User: The target is a rhodanese-related sulfurtransferase from Actinomycetes.

Target sequence: MTARIGRDELKAAIDAGTVTVVDALGGEYYAKQHLPGAVPLVAADVDAQAPALLPDRGAAIVTYCSNPACPNSGQVADRLTALGYTHVRKYREGIEDWVSAGLPTESA

Starting nanobody: QLQLVESGGGLVQAGGSMRLSCAASRNIVNYAVGWHRQAPGKQRELVAKIIVGYTEYADSVKGRFTISRDNTKNTVYLQMNSLKVEDTAVYYCAATRYSRGETYWGQGTQVTVSS

Backbone model:
Amino acid sequence: MTARIGRDELKAAIDAGTVTVVDALGGEYYAKQHLPGAVPLVAADVDAQAPALLPDRGAAIVTYCSNPACPNSGQVADRLTALGYTHVRKYREGIEDWVSAGLPTESA
Amino acid sequence: QLQLVESGGGLVQAGGSMRLSCAASRNIVNYAVGWHRQAPGKQRELVAKIIVGYTEYADSVKGRFTISRDNTKNTVYLQMNSLKVEDTAVYYCAATRYSRGETYWGQGTQVTVSS
């Protein structure tokens, strides 16, 4: 079971620069709207791209996708853990919760 | 510091093709990369953008231009086909680090399409 992080703790960590945020939707969804500073990485790409995108296997990493029904963030978190990333958590409520709370987003 | 150098511009007849290259001074896997252009008297506009798993194009170039990336050469390309006189501009490569990094710009390369 991937550990979870809540919205308010995640916001504080993003503001403090202490976390790397991974957008598990990627693609057009990421380009149009994502959490501040998020890096796009979908489950299919983790094995090939994680070493370059997330070079520190000890970094605090948070994955997210749309909402609690979205499996993508857990799939990315599981693949990262299998590759030896040691501090991976999931923002289960996802970007829908973030937006409903009125928090800022970015586009690429 | 990331440095970007555009090349491949020049003079081409309308209907022709040209390939631009953007060579980066280091690995650019963590960057969103875009081609922008600025025609005389106009604002700089995004032409094409590439991120992991996604490309996007301005409506004016869709179907004619293709952006691609070769991470082994730290290079991003813009293939321009069916060129029109209105494609005449200075073309700039821009790279922005995903984690809210600063945007780096190249010096630009001139593309001139003659009828």

Advisor: All structures and binding outcomes discussed here are computed, not measured.

User: What do the binder mutations Asn30Asp, Ser99Leu and Arg100Glu do?

Advisor: The design ranks far worse than the starting baseline. Originally, Asn30 hydrogen-bonds to the backbone of target Ala52, Ser99 grazes target Gly37, and Arg100 rests against target Pro36. The mutant cannot be placed reliably, so harm from the added negative charge is only a possibility.

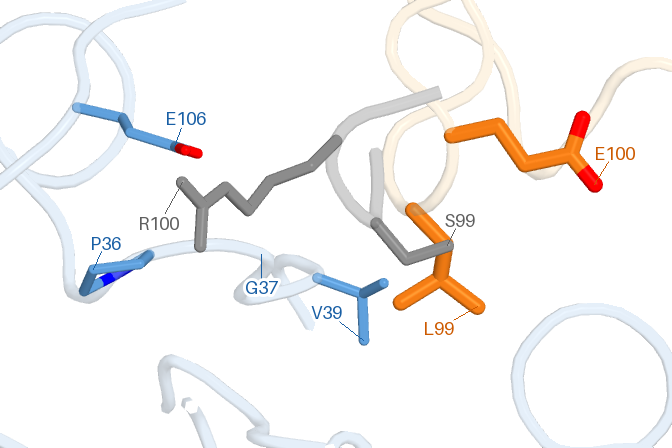
Ser99Leu and Arg100Glu near target Pro36, Gly37 and Glu106, with old side chains gray, new ones orange and target residues blue. Each close-up shows one of several predicted models, with close polar atoms joined by dashes; the text follows the consensus of the predictions, so the two can differ.

User: What about Val29Leu with Glu56Ser?

Advisor: The pair is predicted to be tolerated, ranking about the same, and is not carried forward. In CDR1, Leu29 keeps valine's contacts with target Ala52 and Leu53 and also reaches target Gln49. Ser56 loses a marginal contact with target Ala31.

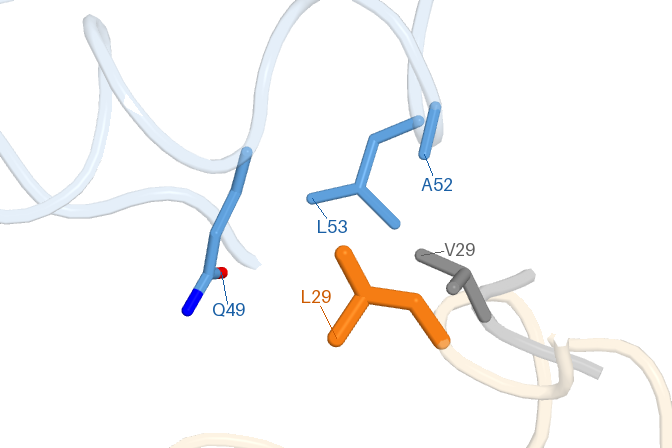
Val29Leu beside target Gln49, Ala52 and Leu53.

User: And Gly53Leu, Tyr54Arg and Ser99Tyr?

Advisor: Predicted affinity is far lower. In the baseline's CDR2, Tyr54 lies against target Gly27, Glu28 and Ala31, while Gly53 skims that same glycine. Losing the ring or adding bulk could spoil this fit, though the new arrangement is uncertain.

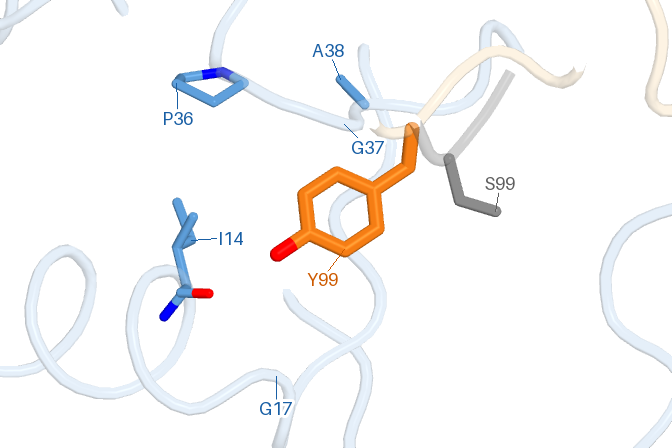
Ser99Tyr, overlaid on the baseline pose, near target Pro36, Gly37 and Ala38.

User: How does Tyr54Met with Ser99Gly fare?

Advisor: It is a much poorer predicted binder, with no dependable binding geometry. Methionine lacks the flat face that tyrosine offers target Gly27, Glu28 and Ala31, and glycine may loosen CDR3.

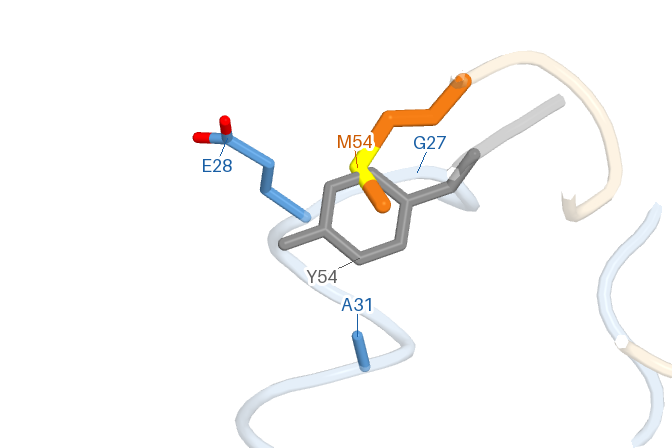
Tyr54Met beside target Gly27, Glu28 and Ala31.

User: What happens with Val29Phe, Arg97Glu and Tyr98Phe?

Advisor: Together they are predicted to be very damaging. Baseline Tyr98 sits on a hydrophobic patch of target Tyr30, Val39, Pro40 and Leu53. Binder Val29 shares that leucine, while Arg97 has no lasting target contact. The new contacts are unresolved, and no single mutation can be blamed.

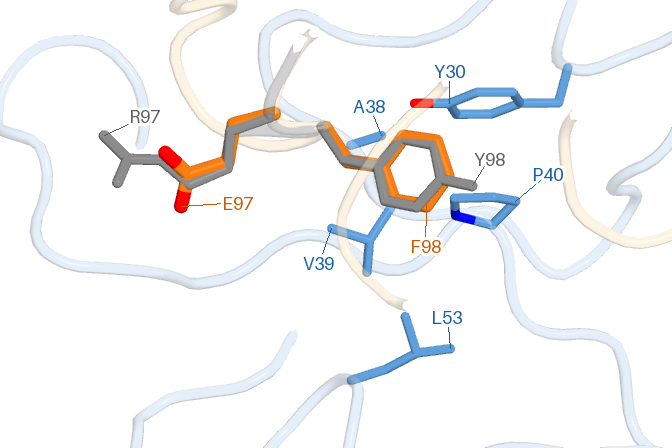
Tyr98Phe and Arg97Glu with target Tyr30, Val39, Pro40 and Leu53.

User: And Asn30Phe, Val52Leu and Arg100Tyr?

Advisor: This design ranks far worse and has no trustworthy placement. Phenylalanine cannot reproduce asparagine's side-chain hydrogen bonding. Binder Val52 already brushes target Pro40, Gln49 and Leu53, among others, so leucine might crowd that space.

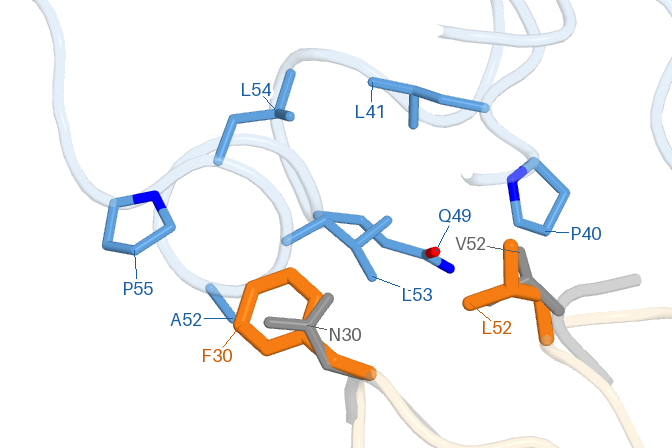
Asn30Phe and Val52Leu, overlaid on the baseline pose, near target Pro40, Ala52 and Leu53.

User: What does Asn30Trp with Tyr54Lys give?

Advisor: Much lower predicted affinity. Tryptophan may be too bulky beside target Ala52 and Leu53, and flexible lysine may cover target Gly27 and Ala31 less well than a ring. Neither new side chain can be located with confidence.

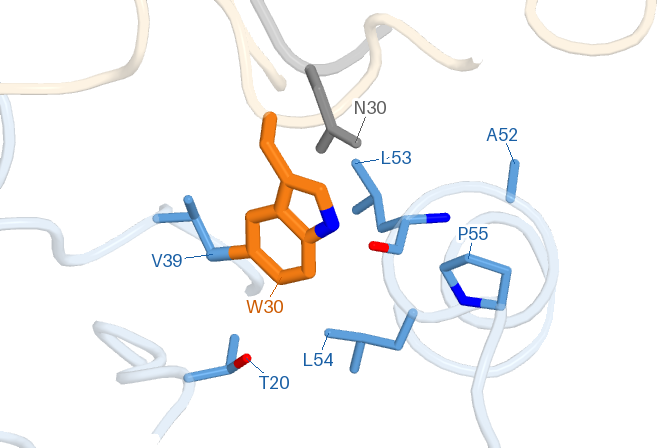
Asn30Trp near target Ala52, Leu53 and Pro55.

User: Suppose Val29Phe and Tyr98Phe come with Arg97Leu?

Advisor: The design ranks worse than the baseline, and its geometry is unclear. The drop is smaller than with Arg97Glu, suggesting that leucine is less harmful there. Either phenylalanine could still disturb the packing around target Leu53.

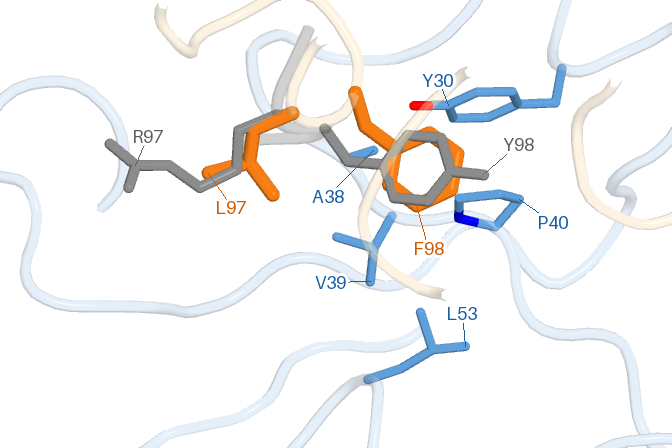
Tyr98Phe and Arg97Leu with target Tyr30, Val39, Pro40 and Leu53.

User: How about Asn30Thr, Tyr54Phe and Tyr98Ala?

Advisor: That makes a far poorer predicted binder, without a settled orientation. Alanine probably leaves target Tyr30, Val39 and Pro40 largely uncovered, although the other two mutations may contribute.

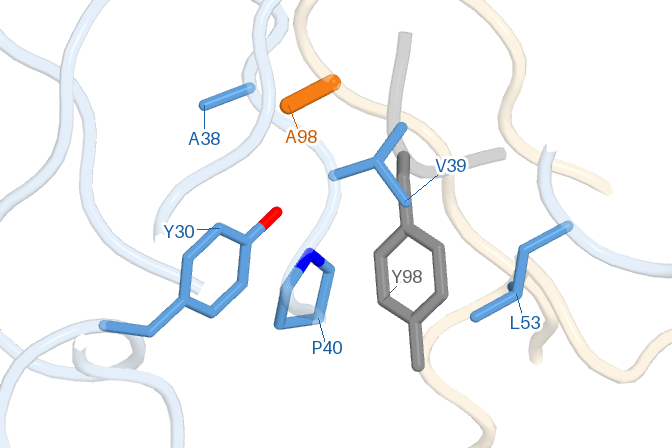
Tyr98Ala, overlaid on the baseline pose, facing target Tyr30, Val39 and Pro40.

User: And Lys49Tyr with Ile51Tyr?

Advisor: The pair is predicted to be highly damaging. In the baseline, Lys49 hydrogen-bonds to the backbone of target Ala108, and Ile51 leans on target Tyr30. Two large rings may forfeit that bond and crowd CDR2, but no reliable structure confirms this.

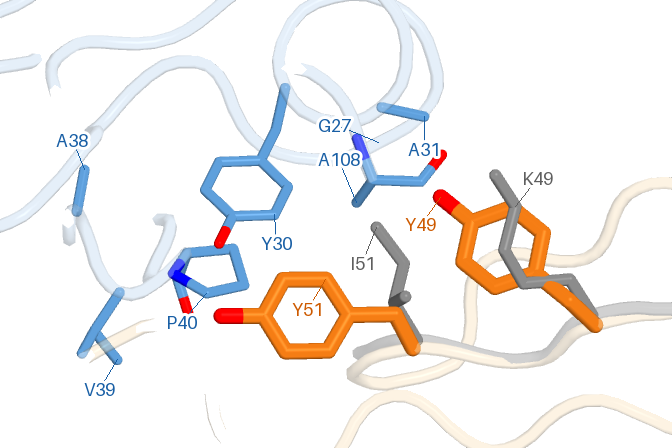
Lys49Tyr and Ile51Tyr, overlaid on the baseline pose, near target Tyr30 and Ala108.

User: What follows from Asn30Trp, Tyr98Met and Ser99Leu?

Advisor: The design ranks far worse, with its contacts undetermined. Hydrophobicity alone seems insufficient: the mutations remove both the asparagine bonded to target Ala52 and the ring lying against target Tyr30.

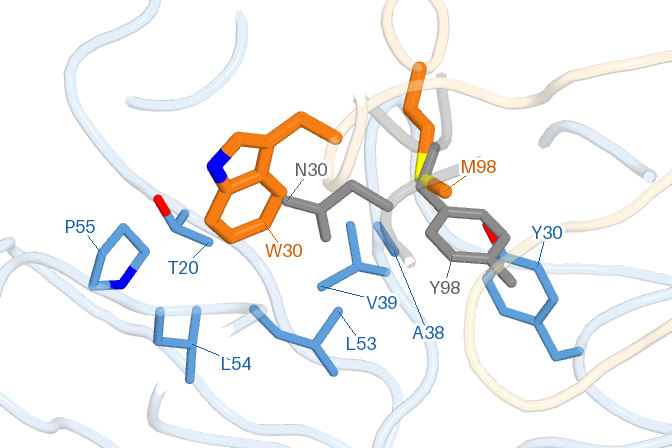
Tyr98Met and Asn30Trp near target Tyr30, Val39 and Leu53.

User: And Val29Leu, Tyr98Gln and Ser99Tyr?

Advisor: Predicted affinity is much lower, and no convincing complex emerges. Val29Leu is tolerated alongside Glu56Ser, so suspicion falls on polar glutamine facing the hydrophobic patch, or bulky tyrosine near target Gly37.

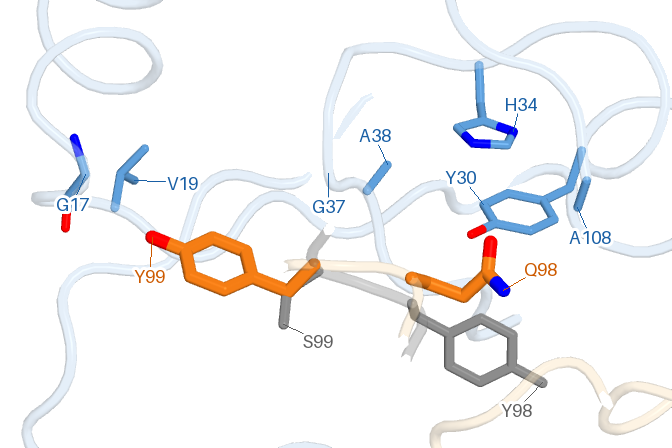
Tyr98Gln and Ser99Tyr, overlaid on the baseline pose, near target Tyr30, Gly37 and Ala38.

User: What about Tyr54Lys, Tyr98Glu and Arg100Ser?

Advisor: This is a much poorer predicted binder. Both contacting tyrosines become charged, and the arginine against target Pro36 is lost. Burying charges is costly, a plausible explanation, though the mutant's position is uncertain.

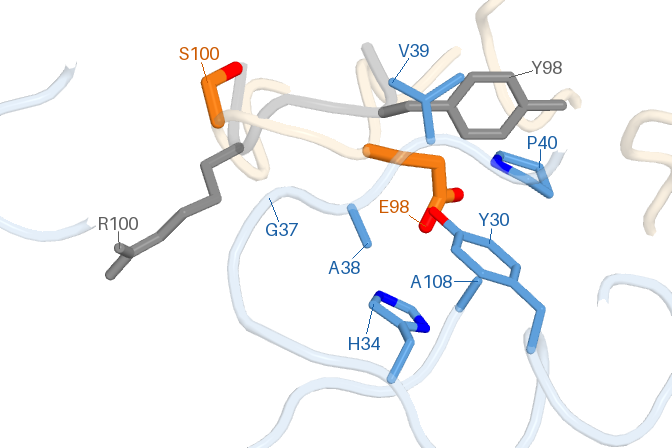
Tyr98Glu and Arg100Ser, overlaid on the baseline pose, near target Tyr30, Gly37 and Val39.

User: How do Thr55Val, Tyr98Phe and Gly101Arg fare?

Advisor: They are predicted to be advantageous, and all three enter the baseline. Where Gly101 has no steady partner, Arg101 forms a salt bridge with target Glu106. Phe98 keeps target Tyr30, Val39 and Pro40 but loses Leu53, and binder Ile51 gains contact with target Ala108. Position 55 stays off the interface.

The salt bridge is a likely contributor, though its effect is not isolated. Phe98 is acceptable here, hinting that the earlier designs containing it suffer from their other mutations.

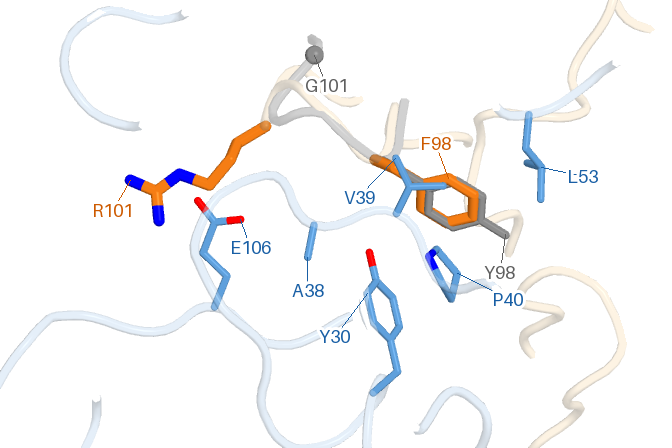
Tyr98Phe and Gly101Arg with target Tyr30, Val39, Pro40 and Glu106.

User: From that baseline, what do Asn30Arg and Arg97Ser do?

Advisor: Predicted affinity is higher, and both are carried forward. In the preceding baseline, Asn30 touches target Leu53 but no longer bonds to target Ala52. Arg30 keeps the leucine contact and adds a hydrogen bond to its backbone, perhaps because a long chain with a donor tip can do both. Neither residue at position 97 engages the target steadily, but an indirect benefit remains possible.

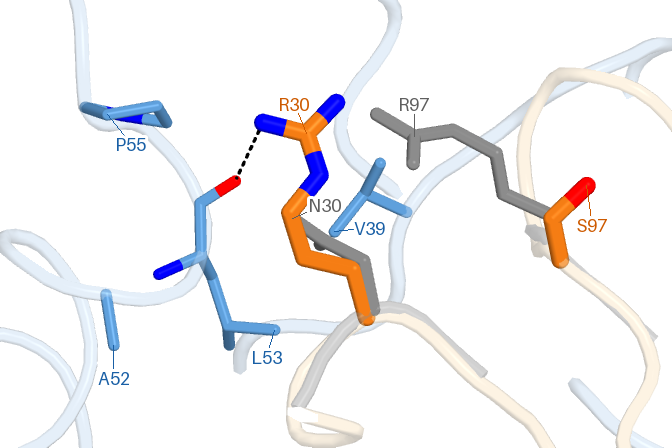
Asn30Arg and Arg97Ser with target Val39, Ala52, Leu53 and Pro55.

User: What about Tyr54His with Phe98Ile?

Advisor: The design ranks far worse than the new baseline and cannot be positioned reliably. Histidine offers target Gly27, Glu28 and Ala31 a smaller, more polar ring, while branched isoleucine may cover the hydrophobic patch poorly.

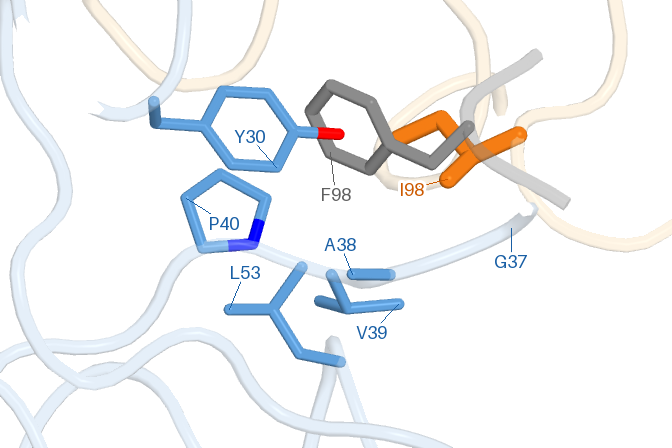
Phe98Ile facing target Tyr30, Val39 and Pro40.

User: And Tyr54Ser with Ser99Gly?

Advisor: These are predicted to be severely damaging, leaving the binding mode unclear. Serine is probably too short to span target Gly27, Glu28 and Ala31, and glycine may make the loop beside target Gly37 too mobile.

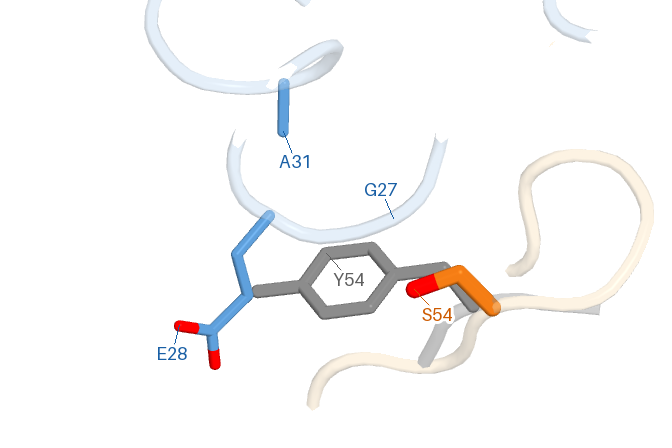
Tyr54Ser beside target Gly27, Glu28 and Ala31.

User: Which design is best overall?

Advisor: The one carrying Asn30Arg, Thr55Val, Arg97Ser, Tyr98Phe and Gly101Arg. It ranks far better than the start, with moderate confidence in its predicted interface.

Final sequence: QLQLVESGGGLVQAGGSMRLSCAASRNIVRYAVGWHRQAPGKQRELVAKIIVGYVEYADSVKGRFTISRDNTKNTVYLQMNSLKVEDTAVYYCAATSFSRRETYWGQGTQVTVSS

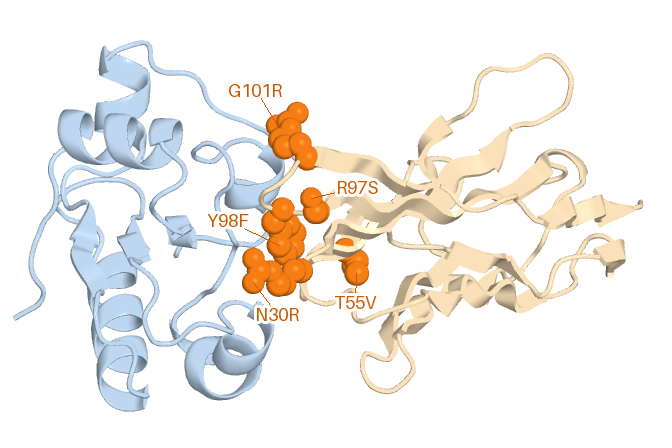
The final complex, with the target pale blue, the binder pale orange and the mutated side chains as orange spheres.

User: What does this target want from a binder?

Advisor: The predictions favor two aromatic anchors: tyrosine at binder position 54 against target Gly27, Glu28 and Ala31, and phenylalanine or tyrosine at 98 against target Tyr30, Val39 and Pro40. Modest aliphatic side chains support them, with valine or leucine at 29 and isoleucine at 51. Long basic residues supply the polar links: Arg30 to the backbone of target Leu53, Lys49 to the backbone of target Ala108, and Arg101 to target Glu106.

They disfavor replacing binder Tyr54 or Ser99, removing the ring at 98, and putting aromatics at 29, 30, 49 or 51. Every design combines mutations, so these preferences for individual positions remain inferences.